The surface this binder covers on chorismate mutase from Rhodobacterales is mostly helical, with loops at its edges. Acidic and basic side chains crowd it, with a few nonpolar ones set between them. The binder is an 85-residue minibinder that meets this face mainly with its first and fourth helices.

Target sequence: MARPAPETIETMADLRVCIDEIDSALVALLAERERYTNRAPALKAREGIAARAPGRIEAVLGHVRDKAAAGGLDPDLAEAMWRIMIETVIAREERVIGTEGKDG

Starting binder: SPDERLIDEFEAALTDILIDLVDIVAAARTDLAAAERILARISRIAERMADRPDRTGGSRRVQNRLDAMRDNHGFGRRVVERARQ

The two are predicted to dock like this:
């Protein structure tokens, strides 16, 4: 069942229902993303990849900006959001696997 | 331990910068003066942490946090620069 088009919504109550549904879907995808990023420390340790990999960070942020632009989302907003997540994940990984390794 | 306390302080400073980036993005299109003030706050945080005499030259975790602060400060500068244009 598709959500009504934004321009057809007549009340804030109805708009908030749509936004809450979207937010629920976003959180579910972020939880899925976290399950995959939780796998990364073991693989990085095995392959000799550092928790903080500047080239990879640049690639991820570039990809996110490109997808944001294509979809009509502010690329600066998207990048700011991903920077928070990326830096949090990297700090957690460094506590587990240390700082040794190559860019990857 | 003293080393963990030092790392915790650098992580807290990075978190402050990351939160300020959200505020810069929110302000940049409609309130350039506010965005400039927030950028100045980010600069002060990054400089204070880079100038701390008790950071150890051998601690890679501290250096990585300083690198992250520089990176994220750079993003904040680019957002404000685009807004000036």
């Amino acid at each position: 069942m598709a959500r009504p088009a934004p321009e057809t919504i007549e009340t804030m109550a109805d708009l908030r229902v749509c936004i809450d549904e979207i937010d629920s879907a976003l959180v579910a995808l972020l939880a899925e993303r976290e399950r995959y990023t939780n796998r990364a420390p073991a693989l990085k340790a095995r392959e000799g990849i550092a928790a903080r990999a500047p080239g990879r960070i640049e690639a991820v942020l570039g990809h996110v900006r490109d997808k944001a632009a294509a979809g009509g989302l502010d690329p600066d907003l998207a990048e700011a959001m991903w920077r928070i997540m990326i830096e949090t994940v990297i700090a957690r990984e460094e506590r587990v696997i240390g700082t040794e390794g190559k860019d990857g | 331990s003293p080393d963990e306390r030092l790392i915790d302080e650098f992580e807290a400073a990075l978190t402050d910068i990351l939160i300020d980036l959200v505020d810069i993005v929110a302000a940049a299109r409609t309130d350039l003066a506010a965005a400039e003030r927030i950028l100045a706050r980010i600069s002060r945080i990054a400089e204070r942490m880079a100038d701390r005499p008790d950071r150890t030259g051998g601690s890679r975790r501290v250096q990585n946090r300083l690198d992250a602060m520089r990176d994220n400060h750079g993003f904040g500068r680019r957002v404000v620069e685009r807004a000036r244009q």

All the structures and outcomes here are computed from models of the interface, and none has been measured. Each variant is built on and compared with the template, meaning the best design so far, and every replacement is in the binder.

## Variant 1: V79Y

V79Y ranks worse than the starting design. The binder's V79, on helix 4, rests against the target's D76. With tyrosine there, the model cannot place the binder with confidence, so there are no new contacts to read. A plausible inference is that this spot suits a compact side chain and accommodates a phenol ring poorly. Valine stays.

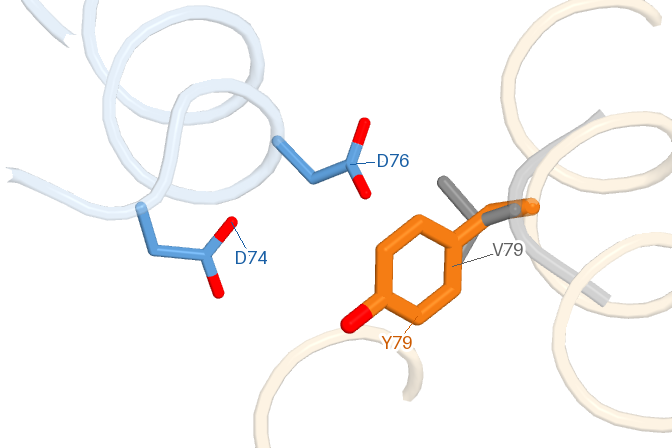
V79Y near the target's D74 and D76, with the old side chain in gray, the new one in orange and target residues in blue. These views use one predicted model apiece and draw its polar contacts as dashes; a bond that most other predictions lack is treated as absent in the text.

## Variant 2: N64R + D71Q

With N64R + D71Q, the binder is far less likely to bind, by the model. Both positions are on helix 4. In the template, N64 hydrogen-bonds to the target's E94 and lies against its R52, while D71 forms a salt bridge with that same arginine.

The variant has no reliable docked arrangement. Together the replacements remove a negative charge and add a positive one near the target's R52, which could turn attraction into repulsion, though their shares of the loss cannot be separated.

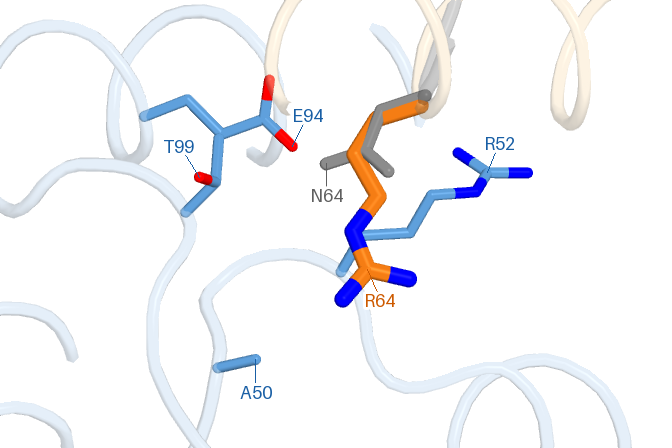
N64R, laid onto the earlier design's pose, with the target's A50, R52, E94 and T99.

## Variant 3: L18N + R29E

Predicted affinity falls steeply for L18N + R29E. The binder's L18, on helix 1, nestles against the target's R83, I84 and E87, where it can cover the isoleucine and the nonpolar stems of the charged residues. Its R29, in the loop after that helix, pairs with the target's D74.

Asparagine is a poor substitute for a greasy contact, and glutamate would put an acid opposite an acid. Either could explain why the model no longer settles on a binding mode.

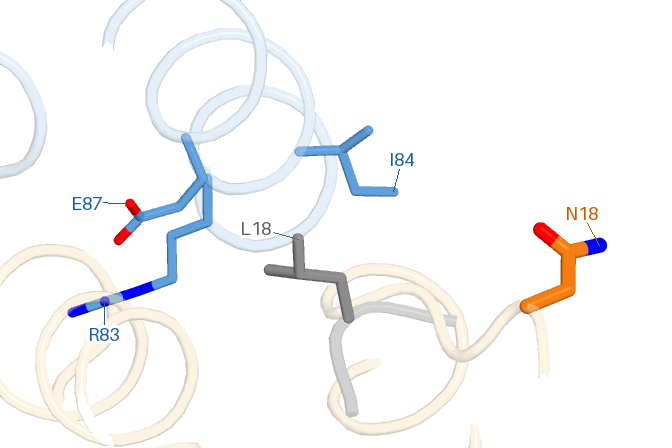
L18N, laid onto the earlier design's pose, with the target's R83, I84 and E87.

## Variant 4: E11D + N72I

The pair E11D + N72I ranks worse. On binder helix 1, E11 makes a salt bridge with the target's R95, and on helix 4, N72 hydrogen-bonds to the target's R83 and E87. Aspartate keeps the charge but shortens the reach, while isoleucine has no side-chain donor or acceptor at all. The variant's placement is uncertain, so lost polar contacts are only a likely explanation. The starting design remains the template.

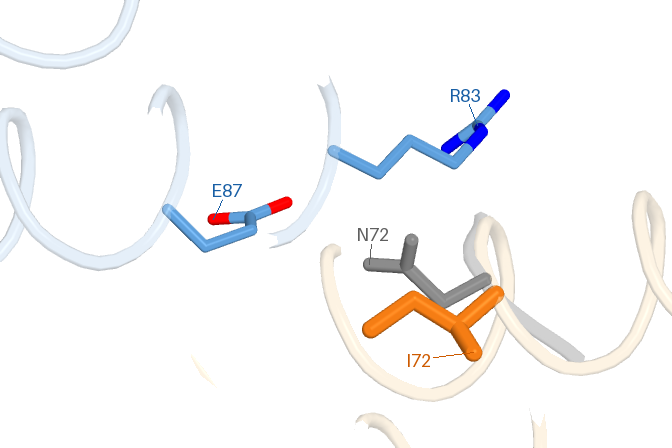
N72I, laid onto the earlier design's pose, with the target's R83 and E87.

## Variant 5: I42S + R61L

Predicted affinity rises with I42S + R61L. Position 42, on binder helix 2, has no consistent contact with the target as either residue. R61, on helix 4, presses against the target's R95, bringing two positive charges together. Leucine removes that pairing and lies against the target's E94 and T99 instead.

Other contacts shift too. The binder's D71 trades its salt bridge with the target's R52 for one with R83, coming near the like-charged E87, and the binder's R65 approaches the target's R95. On helix 1, L14 loses the target's E87 and L18 loses I84. Relief of repulsion at 61 is the natural reading, although an indirect effect of I42S is not excluded. Both replacements enter the template.

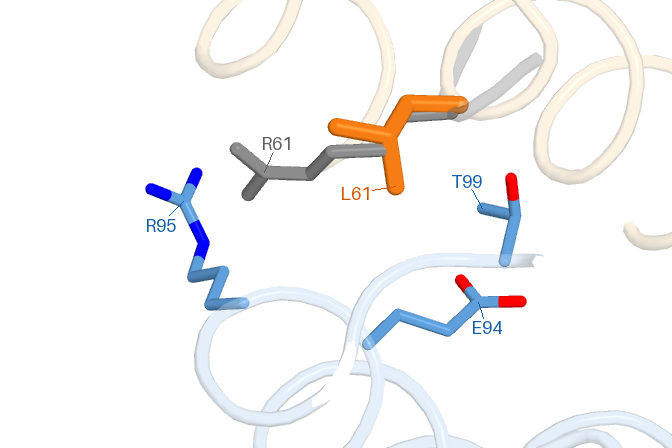
R61L with the target's E94, R95 and T99.

## Variant 6: I7L + N64H

I7L + N64H ranks better than the updated template. On binder helix 1, I7 only grazes the target's R95, whereas leucine settles against it. On helix 4, histidine keeps the hydrogen bond that N64 makes to the target's E94, and it leans on E94 and T99 in place of R52. The binder's L18 also regains the target's I84.

Both new side chains seem to improve the fit without giving up a polar bond, and either may account for the gain. Both are carried forward.

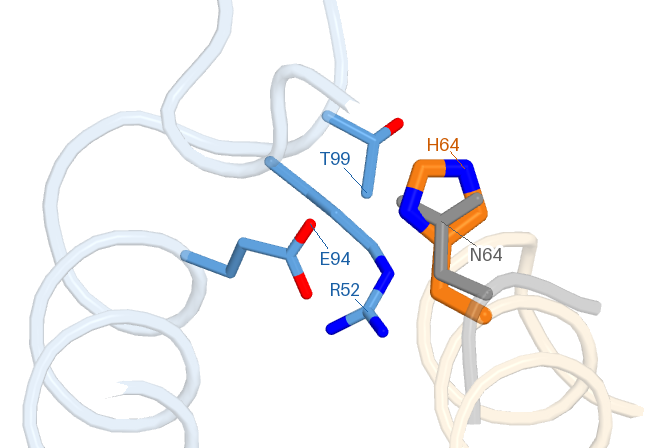
N64H with the target's R52, E94 and T99.

## Variant 7: L21I

L21I makes the binder less likely to bind, by the model. L21, on helix 1, is only in glancing contact with the target's A80 and R83, and isoleucine sits more firmly against A80. The contacts therefore do not explain the loss. Isoleucine branches closer to the backbone and may fit the binder's own helical packing less well, but that is conjecture.

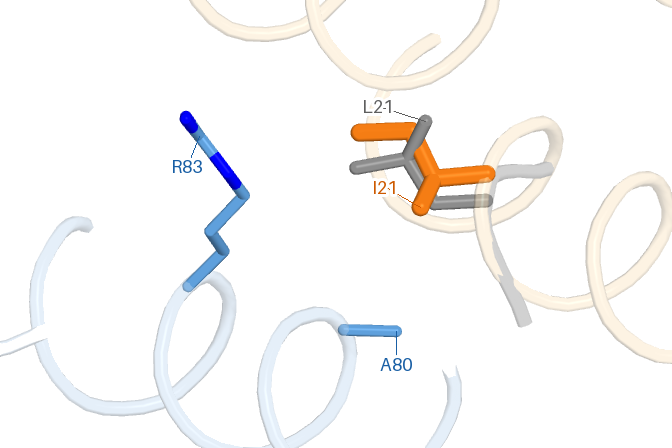
L21I with the target's A80 and R83.

## Variant 8: L21D + R78M

L21D + R78M ranks far worse. The binder's R78, on helix 4, is close to the target's R83, so methionine would remove a like-charge pairing. Aspartate at 21, however, puts a charge where leucine skirts the target's A80 and R83, and it is a weaker helix former.

No dependable complex emerges. The aspartate may outweigh any relief at 78, but this variant cannot show what R78M does alone. Neither is kept.

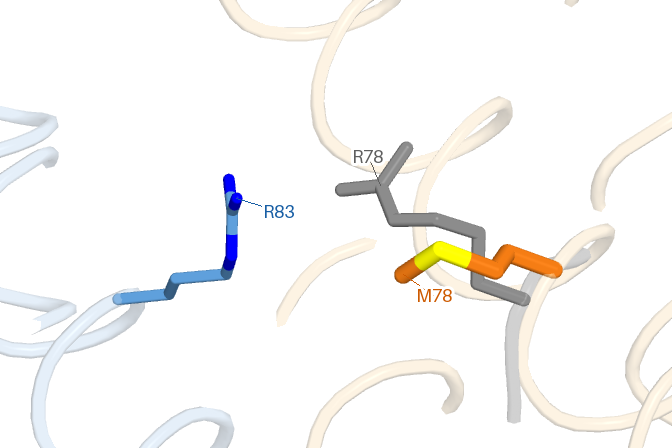
R78M, laid onto the earlier design's pose, with the target's R83.

## Variant 9: V79Y

On the current template, V79Y sends predicted affinity sharply down. This time the complex can be read, and the tyrosine on helix 4 touches the target's D76 just as valine does. Around it, the binder's F75 loses D76, its R82 moves away from the target's R65, and its V22 meets the target's A80.

The ring seems to displace its neighbours without finding a new partner. Tyrosine has now lost on two templates, which supports a preference for something compact here.

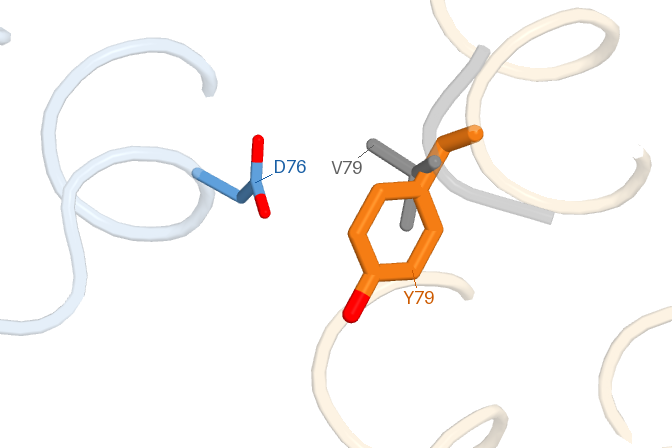
V79Y with the target's D76.

## Variant 10: L61N

L61N ranks worse. Asparagine on binder helix 4 touches the same target residues as leucine, E94 and T99, so the difference presumably lies in the quality of the contact. An amide gives up water to sit there and gains no evident hydrogen bond in return. This suggests that leucine offers useful nonpolar surface beyond simply lacking arginine's charge, and it stays.

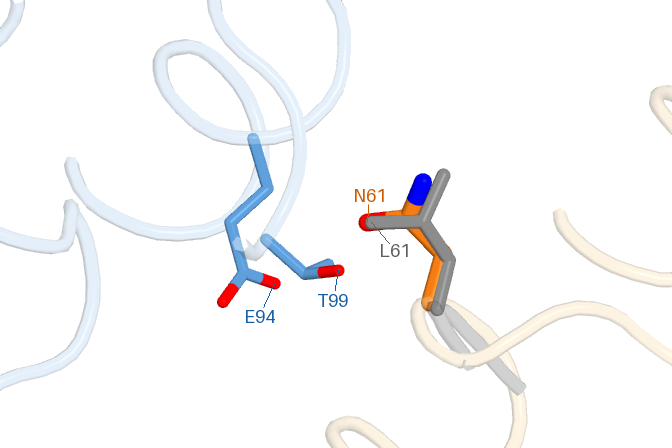
L61N with the target's E94 and T99.

## Variant 11: N72H + F75E

The model finds N72H + F75E much less likely to bind. Both are on binder helix 4. Histidine preserves the hydrogen bonds from position 72 to the target's R83 and E87 and adds some packing against R83. The change at 75 is harsher: phenylalanine spreads over the target's D76, E79, A80 and R83, while glutamate retains only E79 and R83 and brings its charge close to D76 and E79.

New contacts from the binder's L14 to the target's E87 and from L21 to A80 do not compensate. Swapping a broad ring for a repelled acid is the likelier cause, though histidine is not tested separately.

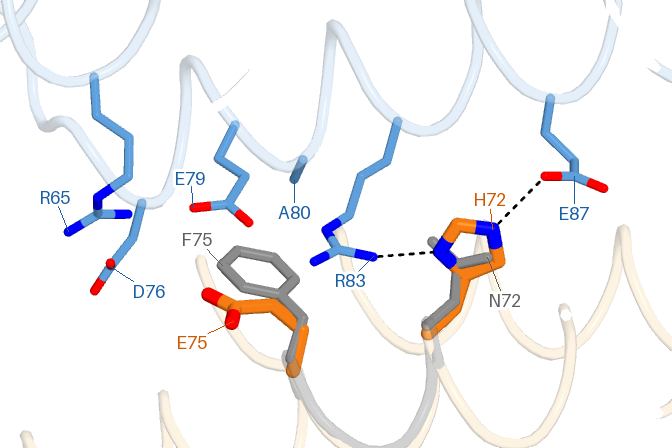
F75E and N72H with the target's R65, D76, E79, A80, R83 and E87.

## Variant 12: L18F

Predicted affinity drops heavily with L18F. Leucine on binder helix 1 fits against the target's R83, I84 and E87, and with phenylalanine the model loses confidence in where the binder sits. Since this replacement comes alone and remains hydrophobic, the site appears to select for size and shape too. A rigid ring may simply not fit where leucine does.

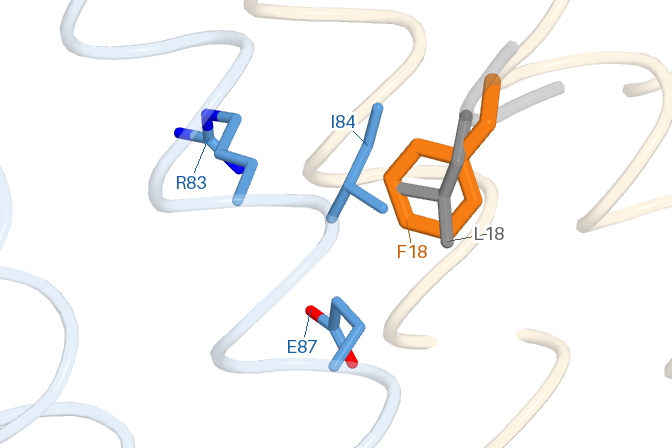
L18F with the target's R83, I84 and E87.

## Variant 13: R65F + A68Q

R65F + A68Q ranks far worse. The binder's R65, on helix 4, lies against the target's A91 and forms a salt bridge with E94, at the price of being near R95. Phenylalanine keeps only the A91 contact. A turn along the helix, glutamine reaches the target's R52 and E87, which A68 hardly meets, and hydrogen-bonds to R52.

Meanwhile the binder's L61 picks up the target's R95, and its N72 loses the hydrogen bond to E87. The polar links lost with E94 and E87 plausibly matter more than the additions, but neither replacement can be singled out.

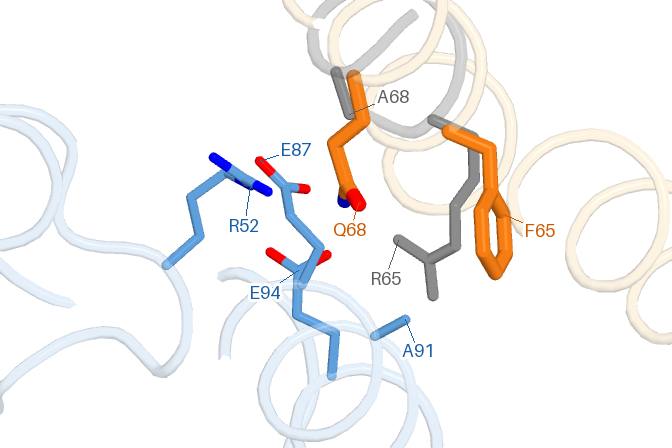
R65F and A68Q with the target's R52, E87, A91 and E94.

## Variant 14: L18N + R60T

With L18N + R60T, predicted affinity again falls a long way. Asparagine replaces the helix 1 leucine that covers the target's R83, I84 and E87. On binder helix 4, R60 touches the target's T99 and forms a salt bridge with E100, which a short, neutral threonine cannot reproduce.

The model finds no trustworthy placement. Both variants containing L18N fare badly, consistent with a need for leucine, although each carries a second suspect.

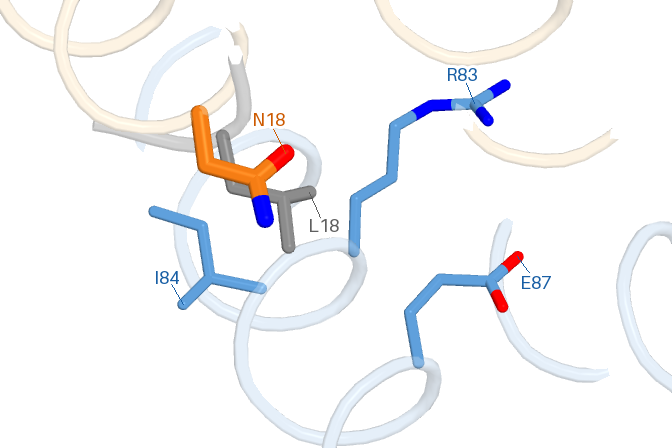
L18N with the target's R83, I84 and E87.

## Variant 15: E4K + R60M

E4K + R60M is less likely to bind, by the model. Near the start of binder helix 1, E4 just brushes the target's R95, and lysine makes no lasting contact. At 60, methionine keeps the contact with the target's T99 but loses the salt bridge to E100. That loss is the most visible explanation, though reversing a charge near the target's R95 could contribute. The template keeps E4 and R60.

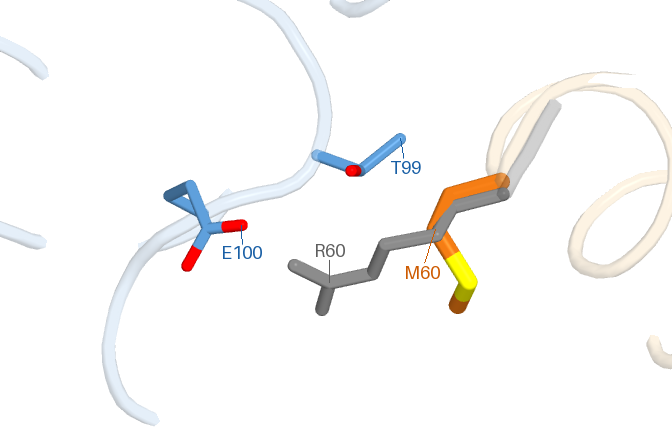
R60M with the target's T99 and E100.

## Variant 16: N72Y

N72Y ranks far below the template. Asparagine on binder helix 4 hydrogen-bonds to both R83 and E87 of the target. Tyrosine lies against both but bonds only to E87. Elsewhere, the binder's L14 reaches the target's E87, its H64 touches the target's R52, and its R65 comes near that same arginine, an unfavorable pairing.

The added packing does not pay off here. A small amide that can both donate and accept hydrogen bonds seems better suited to bridging these opposite charges.

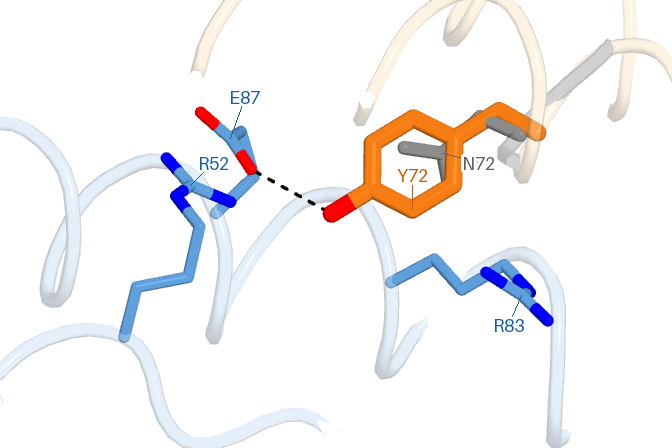
N72Y with the target's R52, R83 and E87.

## Variant 17: D71E

D71E raises predicted affinity. In the current template, D71 on binder helix 4 makes only marginal contact with the target's R52 and R83. Glutamate, one methylene longer, forms a salt bridge with R83.

It also comes near the target's like-charged E87, and the binder's R60 stops resting on T99, but the better reach to R83 appears to outweigh both. Glutamate's greater helix propensity may help as well. This variant becomes the template.

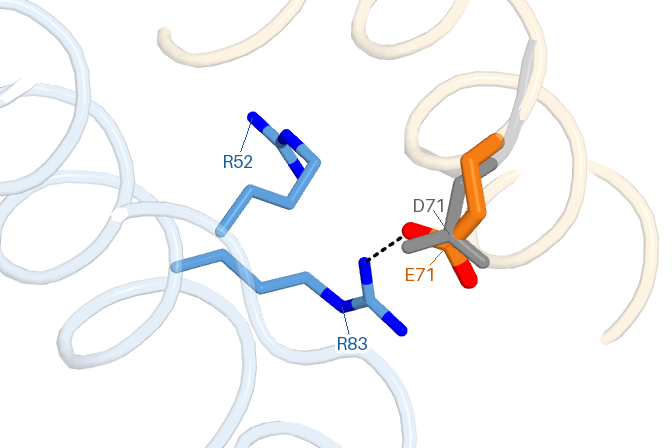
D71E with the target's R52 and R83.

## Variant 18: E11P

E11P leaves the binder far less likely to bind, by the model. It removes the salt bridge between E11 on helix 1 and the target's R95, and the resulting complex is too uncertain to interpret. Proline also lacks the backbone NH that a helix needs for its hydrogen bonds, so a distorted helix may add to the loss of charge. Glutamate stays.

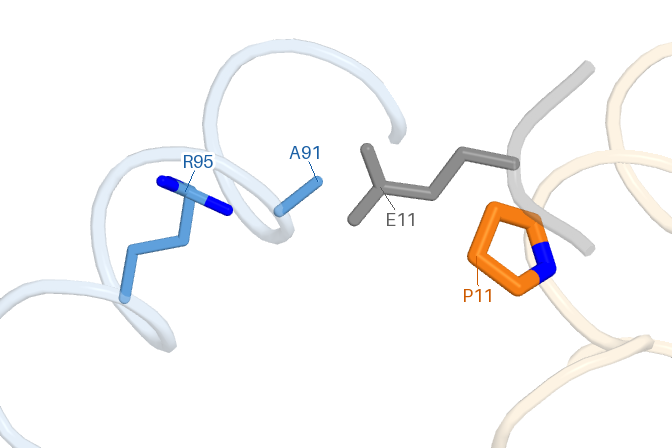
E11P with the target's A91 and R95.

## The final design and what the target wants

The best design overall is variant 17, which carries I7L + I42S + R61L + N64H + D71E. It ranks far better than the start, and its interface is predicted with confidence.

Final binder: SPDERLLDEFEAALTDILIDLVDIVAAARTDLAAAERILARSSRIAERMADRPDRTGGSRLVQHRLDAMRENHGFGRRVVERARQ

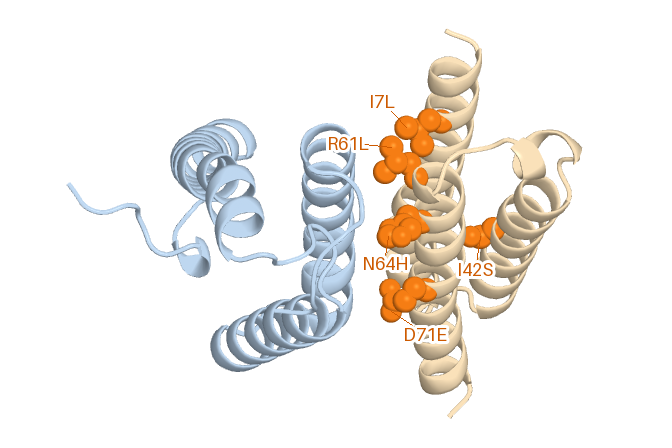
The whole final complex, with the target in pale blue, the binder in pale orange and the side chains that differ from the start as orange spheres.

The predictions favor a binder that answers this surface's charges individually. Around the target's R95, that means acids at binder positions 8 and 11, with leucine at 7. Around the target's E94, T99 and E100, it means arginines at 60 and 65 for salt bridges, a nonpolar leucine at 61, and histidine at 64 to combine a hydrogen bond with packing.

In the middle of the site, the target's R83, I84 and E87 are best served by leucine at binder position 18, a glutamate at 71 that reaches R83, and a small bridging amide at 72. Toward the target's D76 and A80, the models favor phenylalanine at 75, a compact valine at 79 and leucine retained at 21. The binder's V25 and R82 also contact D76, though they, like D8, are never varied.

The predictions argue against larger rings at binder positions 18, 72 and 79, and against asparagine at 61. With less certainty, because the replacements come in pairs, they also disfavor an acid at 75, a polar residue at 18 and a positive charge at 61. Proline within helix 1 is best avoided, as is trading an established salt bridge or hydrogen bond for extra bulk.